The target is SepF from Acholeplasmataceae, a bacterial cell division protein. The binding site is a largely hydrophobic helical face edged with polar residues, together with the neighbouring strands and loops. The binder is an antibody Fv, and residues are numbered sequentially along each chain.

Target sequence: MGLFSFFKKKPKEEAIKKQETVELIIFEQLEDADDTHLTRLATELINGKPLVINLEQLDIDGANKVIAFLSGVIYTIEGEISNIKEKIFLFGPTDVYTDGSVRKLLENL

Starting antibody: VH: EVKLEESGGGLVQPGGSMKLSCAASGFTFSKSYMDWVRQSPEKGLEWVAEIKNKANNYATNYAESVKGRFTISRDDSRSVVYLQMNNLKPEDTGIYYCTGNRFAYWGQGTTLTVSS VL: DIVLTQSPASLAVSLGQRATISCRASESVTTIHGFDLNWFQQKAGQPPKFLIYAILIRASGVPARFSGSGSGTDFSLIIHPVEEDDTAVYFCQQTLSFPYTFGGGTKLEIK

Structure prediction before any mutation:
């Protein structure tokens, strides 16, 4: 009962009130560095949704623009940027980087 | 496969002229900026010139040390970039690299020696 | 001109360890329009190879053991774990303003 008590104290009520961080992640493969796309992504990030951005389709100047723009937003929210794979970057508040389920999901990409 | 091949280097006397060519393949040349970078033991890597693409009116930029003596140009139909070098000086000696797509691609280089 | 100063000039690192190469710019190369700092690897007898751009984006085909970091005027290339194939000279480059400039290079040797 001890171990199951931990799960029961965590369960439905807390899970319902607190969405899984994994479910809040915005996944985006950018086809261009258009200001409208970047503004929308910045808004999501400011509203607490982590971003997983794939830069693979962008040319060097476009990828540079995206990194520079979203880094400014990350600075404002005191978040972090990490390169998780090739040209795929995670942007989010620092606590997203300590979430084991998030890291596990991203490893399977 | 991306490939850049420089040609036209060699030995030239001070005050002489030389024209370098760089044939490109394996990427969208017409959309790429192209640059020349040279390397010598004394000065290391030095950017020489840039030529932009058609969308940017083929604008050119030059290092101060080569302005008025060097001319970068391109032929998009043949995927070739050129460097016309006039009034050459001993300090222009080095390996000249053709580089493309914001320095993502590099040729093997061609050696220019300016010596009496 | 923006001067890039690399340190150290050379270093020797044991296989499997971490190498950290520093690049300091005489003015900031990070702006709202771009992070205009690149890293190149040059092995003996070869042209420079594009390694890192925009401070932290790996070029295609570059292994994950290479990473870049920094902001403003202070930047680092980190290689971890170091492998025998990493023996080379490493250069930083700024592309914020003309003339584009390179650092003087850092020679990495594997002990």

All structures and effects here are computational: a model's assessment of the predicted interface decides each outcome, and nothing is assayed. Each design is made from, and compared with, the parent sequence, meaning the best one so far.

## Design 1: light-chain position 56

Mutating light-chain leucine 56 to isoleucine is predicted to destabilize the complex. In the parent, Leu56 rests against target Ile67 and Phe89, whereas the mutant cannot be placed reliably. Isoleucine is equally hydrophobic but branches nearer the backbone, so shape probably matters here.

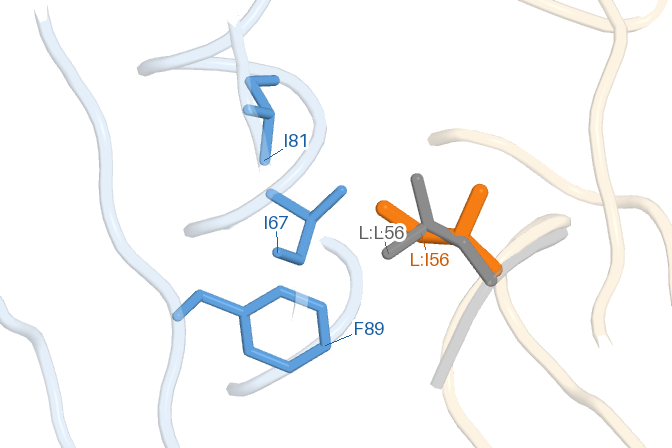
Light-chain leucine 56 to isoleucine near target Ile67, Ile81 and Phe89, with the old side chain gray, the new one orange and the target blue. Here and below, any dashes link polar atoms that lie close in one sampled model; a bond that most other predictions lack is treated as absent in the text.

## Design 2: light-chain position 53

With light-chain tyrosine 53 changed to aspartate, computed binding goes down sharply. This framework tyrosine covers target Ile60 and Ala63, and the model finds no convincing arrangement without it. A short, charged side chain is likely a poor cover for nonpolar surface.

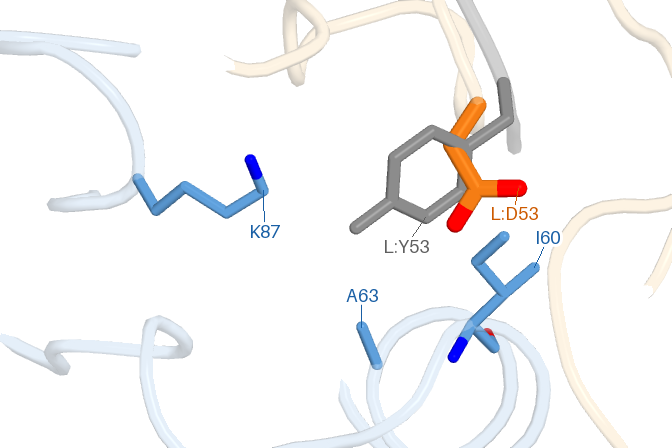
Light-chain tyrosine 53 to aspartate, overlaid on the parent's pose, near target Ile60, Ala63 and Lys87.

## Design 3: light-chain position 34

Light-chain glycine 34 to isoleucine scores far below the parent sequence. The glycine only grazes target Asn64 and Ala68, and the mutant's placement is uncertain. A bulky side chain may crowd the helix or disturb a loop shape that glycine permits.

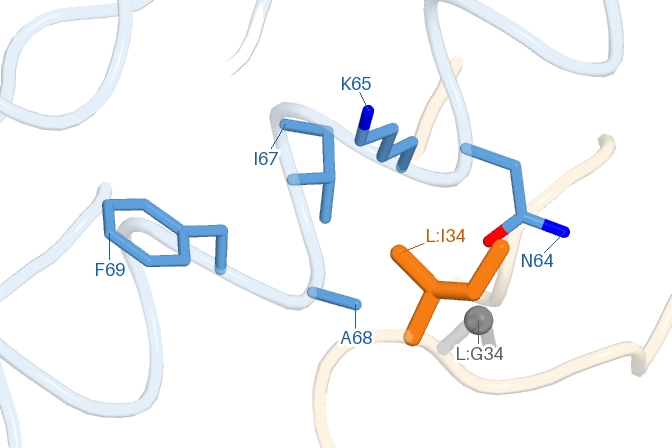
Light-chain glycine 34 to isoleucine, overlaid on the parent's pose, near target Asn64, Ile67 and Ala68.

## Design 4: light-chain position 96

When light-chain leucine 96 becomes histidine, predicted affinity increases. Neither side chain in this CDR-L3 position touches the target consistently, so contacts do not explain the gain. His96 joins the parent sequence.

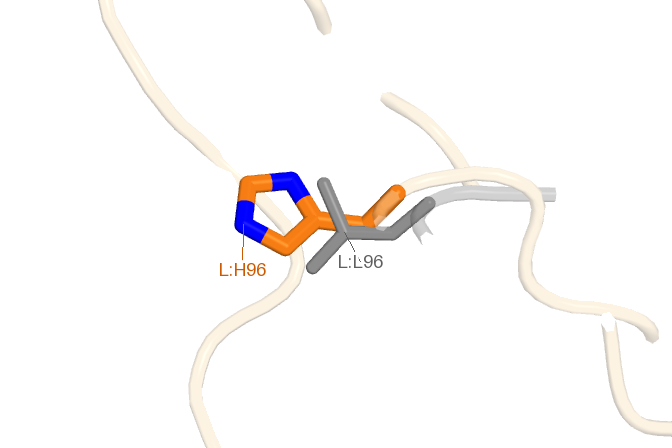
Light-chain leucine 96 to histidine, with no target residue close enough to draw.

## Design 5: heavy-chain position 102 and light-chain position 35

Combining heavy-chain arginine 102 to lysine with light-chain phenylalanine 35 to leucine makes the antibody much less likely to bind, by the model. Arg102 lies against target Ile60 and forms a salt bridge with Asp61. Phe35 covers target Ile67, Ala68 and Ser71 and makes a backbone hydrogen bond to Asn64.

No dependable complex emerges for the mutant. Charge and hydrophobicity are preserved, but arginine's flat guanidinium group and phenylalanine's ring are gone, and either loss could be responsible.

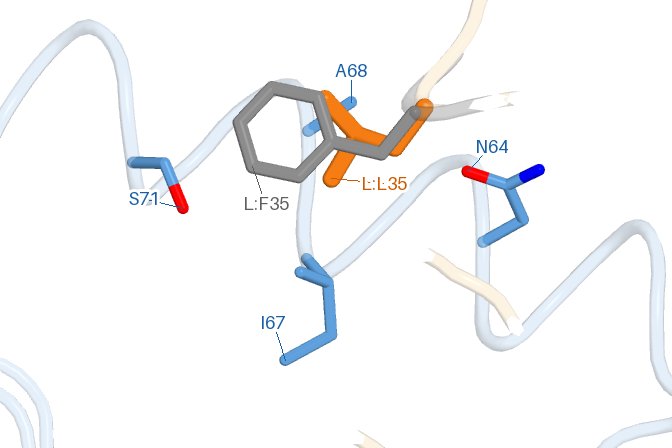
Light-chain phenylalanine 35 to leucine, overlaid on the parent's pose, near target Asn64, Ile67, Ala68 and Ser71.

## Design 6: light-chain positions 57 and 58

Light-chain isoleucine 57 to glutamate, together with arginine 58 to leucine, is predicted to destabilize the complex severely. Ile57 nestles among target Ala63, Ile67 and Phe89, while Arg58 hydrogen-bonds to target Asn83 and makes a backbone hydrogen bond to Lys87. The mutant has no clear binding mode. Burying a charge and removing a polar side chain could both be costly.

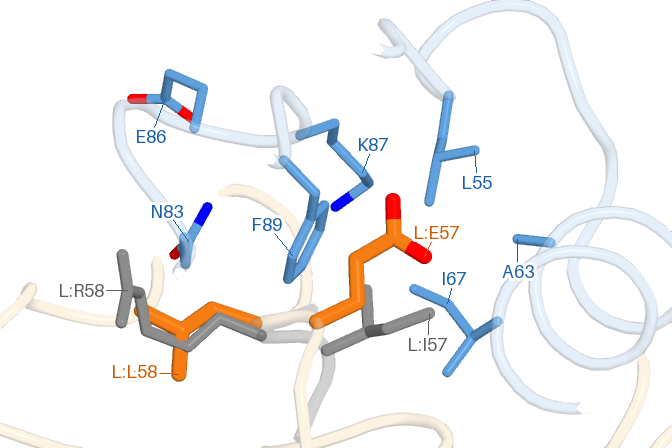
Light-chain isoleucine 57 to glutamate and arginine 58 to leucine, overlaid on the parent's pose, near target Ala63, Ile67, Asn83, Lys87 and Phe89.

## Design 7: light-chain position 53

For light-chain tyrosine 53 to histidine, predicted affinity decreases steeply. Tyr53 sits against target Ile60 in this parent, and the histidine version is not docked with confidence. An aromatic ring alone seems insufficient, perhaps because histidine's is smaller and more polar.

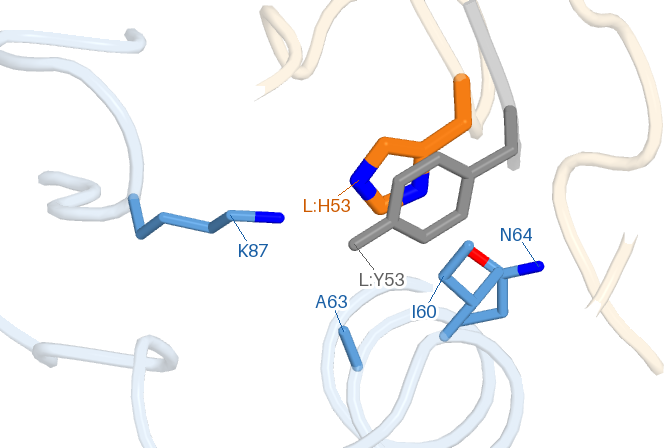
Light-chain tyrosine 53 to histidine near target Ile60, Ala63, Asn64 and Lys87.

## Design 8: heavy-chain position 101 and light-chain position 53

This design pairs heavy-chain asparagine 101 to leucine with light-chain tyrosine 53 to phenylalanine, and it scores far below the parent. Asn101 brushes target Ile60 and Tyr53 leans on it, but the mutant's contacts cannot be trusted. Tyrosine's hydroxyl may matter, or the new leucine may disturb CDR-H3; this pair cannot tell us which.

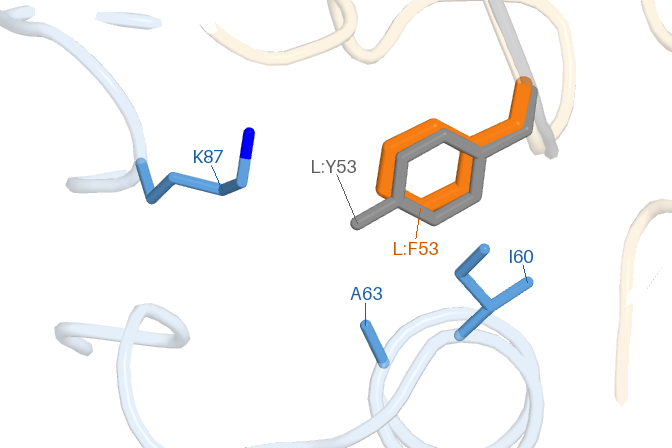
Light-chain tyrosine 53 to phenylalanine, overlaid on the parent's pose, near target Ile60, Ala63 and Lys87.

## Design 9: light-chain positions 32 and 53

Changing light-chain isoleucine 32 to valine and tyrosine 53 to glycine sends computed binding far down. Ile32 only skims target Ala68 and Phe69, whereas Tyr53 covers Ile60. The mutant's orientation is unresolved. Given the single mutations at position 53, losing the ring is the likelier cause, though it is not isolated here.

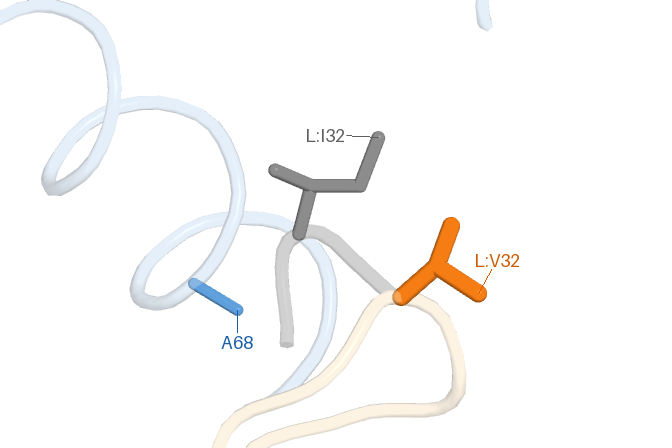
Light-chain isoleucine 32 to valine, overlaid on the parent's pose, near target Ala68.

## Design 10: light-chain position 56

Light-chain leucine 56 to phenylalanine leaves the antibody far less likely to bind, by the model. Leucine's fit against target Ile67 and Phe89 gives way to an uncertain placement. Since isoleucine also falls short, this spot appears to select for size and shape as well as hydrophobicity.

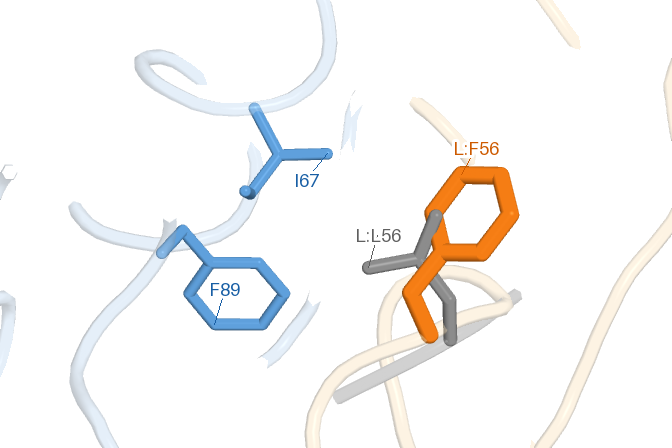
Light-chain leucine 56 to phenylalanine near target Ile67 and Phe89.

## Design 11: light-chain positions 32 and 55

Light-chain isoleucine 32 to tyrosine, along with isoleucine 55 to valine, is predicted to stabilize the complex. Tyr32 skims target Ala68 and Phe69 just as isoleucine does, and position 55 makes no lasting contact in either form. The contacts offer no explanation, and this design alone cannot credit either mutation. Both enter the parent sequence.

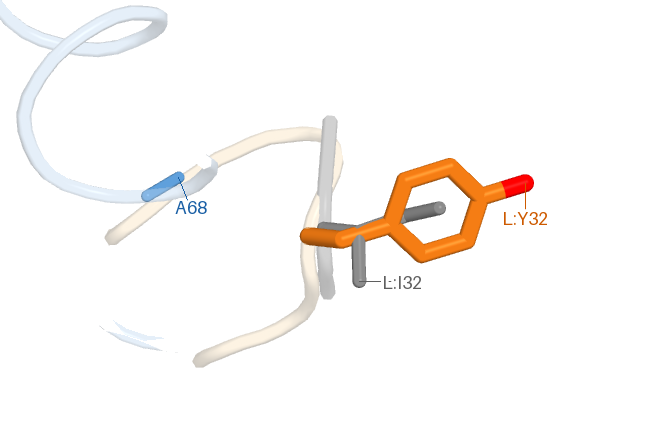
Light-chain isoleucine 32 to tyrosine near target Ala68.

## Design 12: light-chain position 36

With light-chain aspartate 36 mutated to glutamate, predicted affinity decreases greatly. Asp36 hydrogen-bonds to target Asn64, while the glutamate version yields no reliable complex. The charge is unchanged, so the extra methylene probably puts the carboxylate in the wrong place.

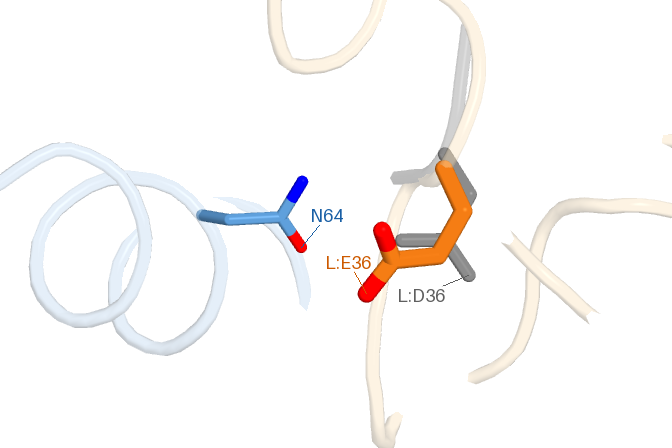
Light-chain aspartate 36 to glutamate near target Asn64.

## Design 13: light-chain position 56

Light-chain leucine 56 to phenylalanine, now in the parent carrying Tyr32 and Val55, scores below that parent. The ring reaches target Ile67 and Phe89 as leucine does, but light-chain Ser60 loses its hydrogen bond to target Lys87. The extra bulk may shift CDR-L2, showing how a mutation can keep its own contacts and cost one elsewhere.

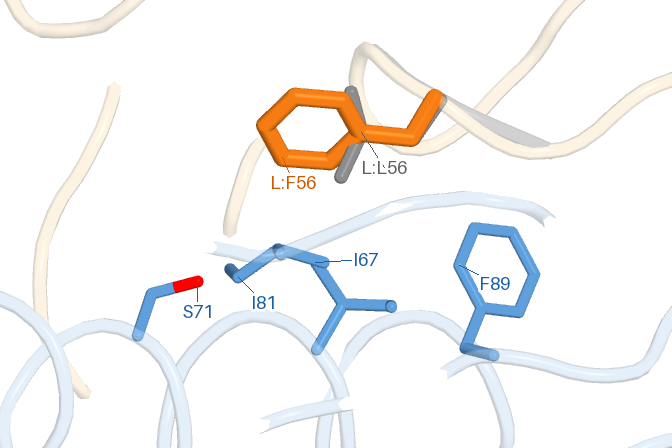
Light-chain leucine 56 to phenylalanine near target Ile67, Ser71, Ile81 and Phe89.

## Design 14: light-chain position 32

Returning light-chain tyrosine 32 to isoleucine leaves computed binding essentially unchanged. Both side chains make only glancing contact with target Ala68 and Phe69. This suggests that Val55 supplies the gain in design 11, perhaps by adjusting the neighbouring CDR-L2 residues. The parent sequence keeps Tyr32.

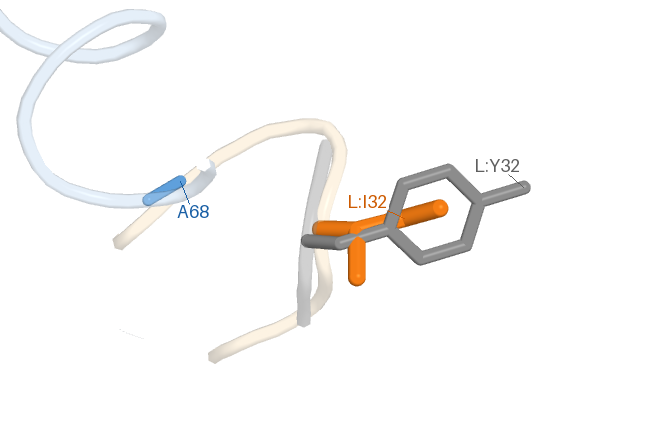
Light-chain tyrosine 32 to isoleucine near target Ala68.

## Design 15: light-chain positions 35 and 60

Light-chain phenylalanine 35 to valine, combined with serine 60 to tyrosine, is predicted to destabilize the complex strongly. Phe35 spans target Ile67, Ala68 and Ser71, and Ser60 hydrogen-bonds to target Lys87; the mutant has no trustworthy placement. Valine may cover too little of the helix, or tyrosine may be too large to replace serine.

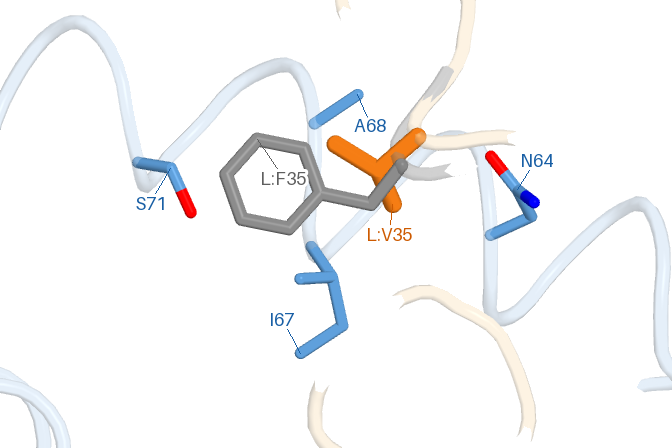
Light-chain phenylalanine 35 to valine near target Asn64, Ile67, Ala68 and Ser71.

## The resulting antibody

The best overall is design 11, carrying light-chain Tyr32, Val55 and His96. It scores far above the starting antibody, although its predicted interface is only moderately confident.

Final antibody: VH: EVKLEESGGGLVQPGGSMKLSCAASGFTFSKSYMDWVRQSPEKGLEWVAEIKNKANNYATNYAESVKGRFTISRDDSRSVVYLQMNNLKPEDTGIYYCTGNRFAYWGQGTTLTVSS VL: DIVLTQSPASLAVSLGQRATISCRASESVTTYHGFDLNWFQQKAGQPPKFLIYAVLIRASGVPARFSGSGSGTDFSLIIHPVEEDDTAVYFCQQTHSFPYTFGGGTKLEIK

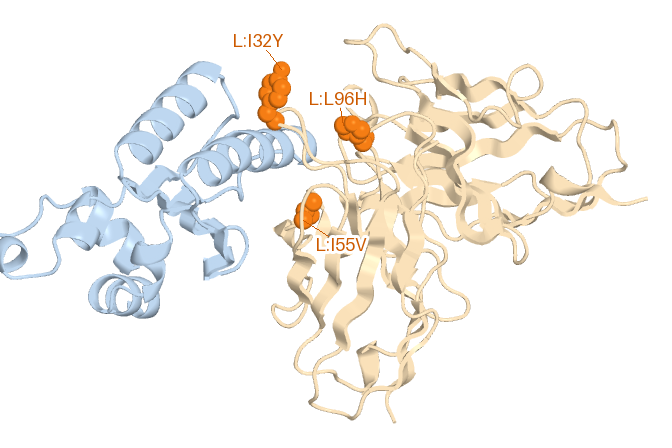
The whole final complex, with the target pale blue, the antibody pale orange and side chains that differ from the start as orange spheres.

## What this target wants

The predictions favor closely fitting hydrophobic side chains over target Ile67 and its neighbours: light-chain Phe35 along the helix, with Leu56 and Ile57 reaching target Phe89. Target Ile60 is covered by light-chain Phe50 and Tyr53 and by heavy-chain Arg102.

Around these patches, the predictions favor polar groups of matching reach. Light-chain Asp36 meets target Asn64, light-chain Arg58 meets target Asn83, light-chain Ser60 meets target Lys87, and heavy-chain Arg102 pairs with target Asp61. The evidence is clearest for light-chain positions 36, 53 and 56, since the other mutated anchors change only in pairs.

In the light chain, the model argues against bulk at position 34, a longer acid at 36, smaller polar residues at 53, and isoleucine or phenylalanine at 56. Position 32 accepts either isoleucine or tyrosine. The predicted gains come from leaving the main contacts in place and varying residues that make little or no contact with the target.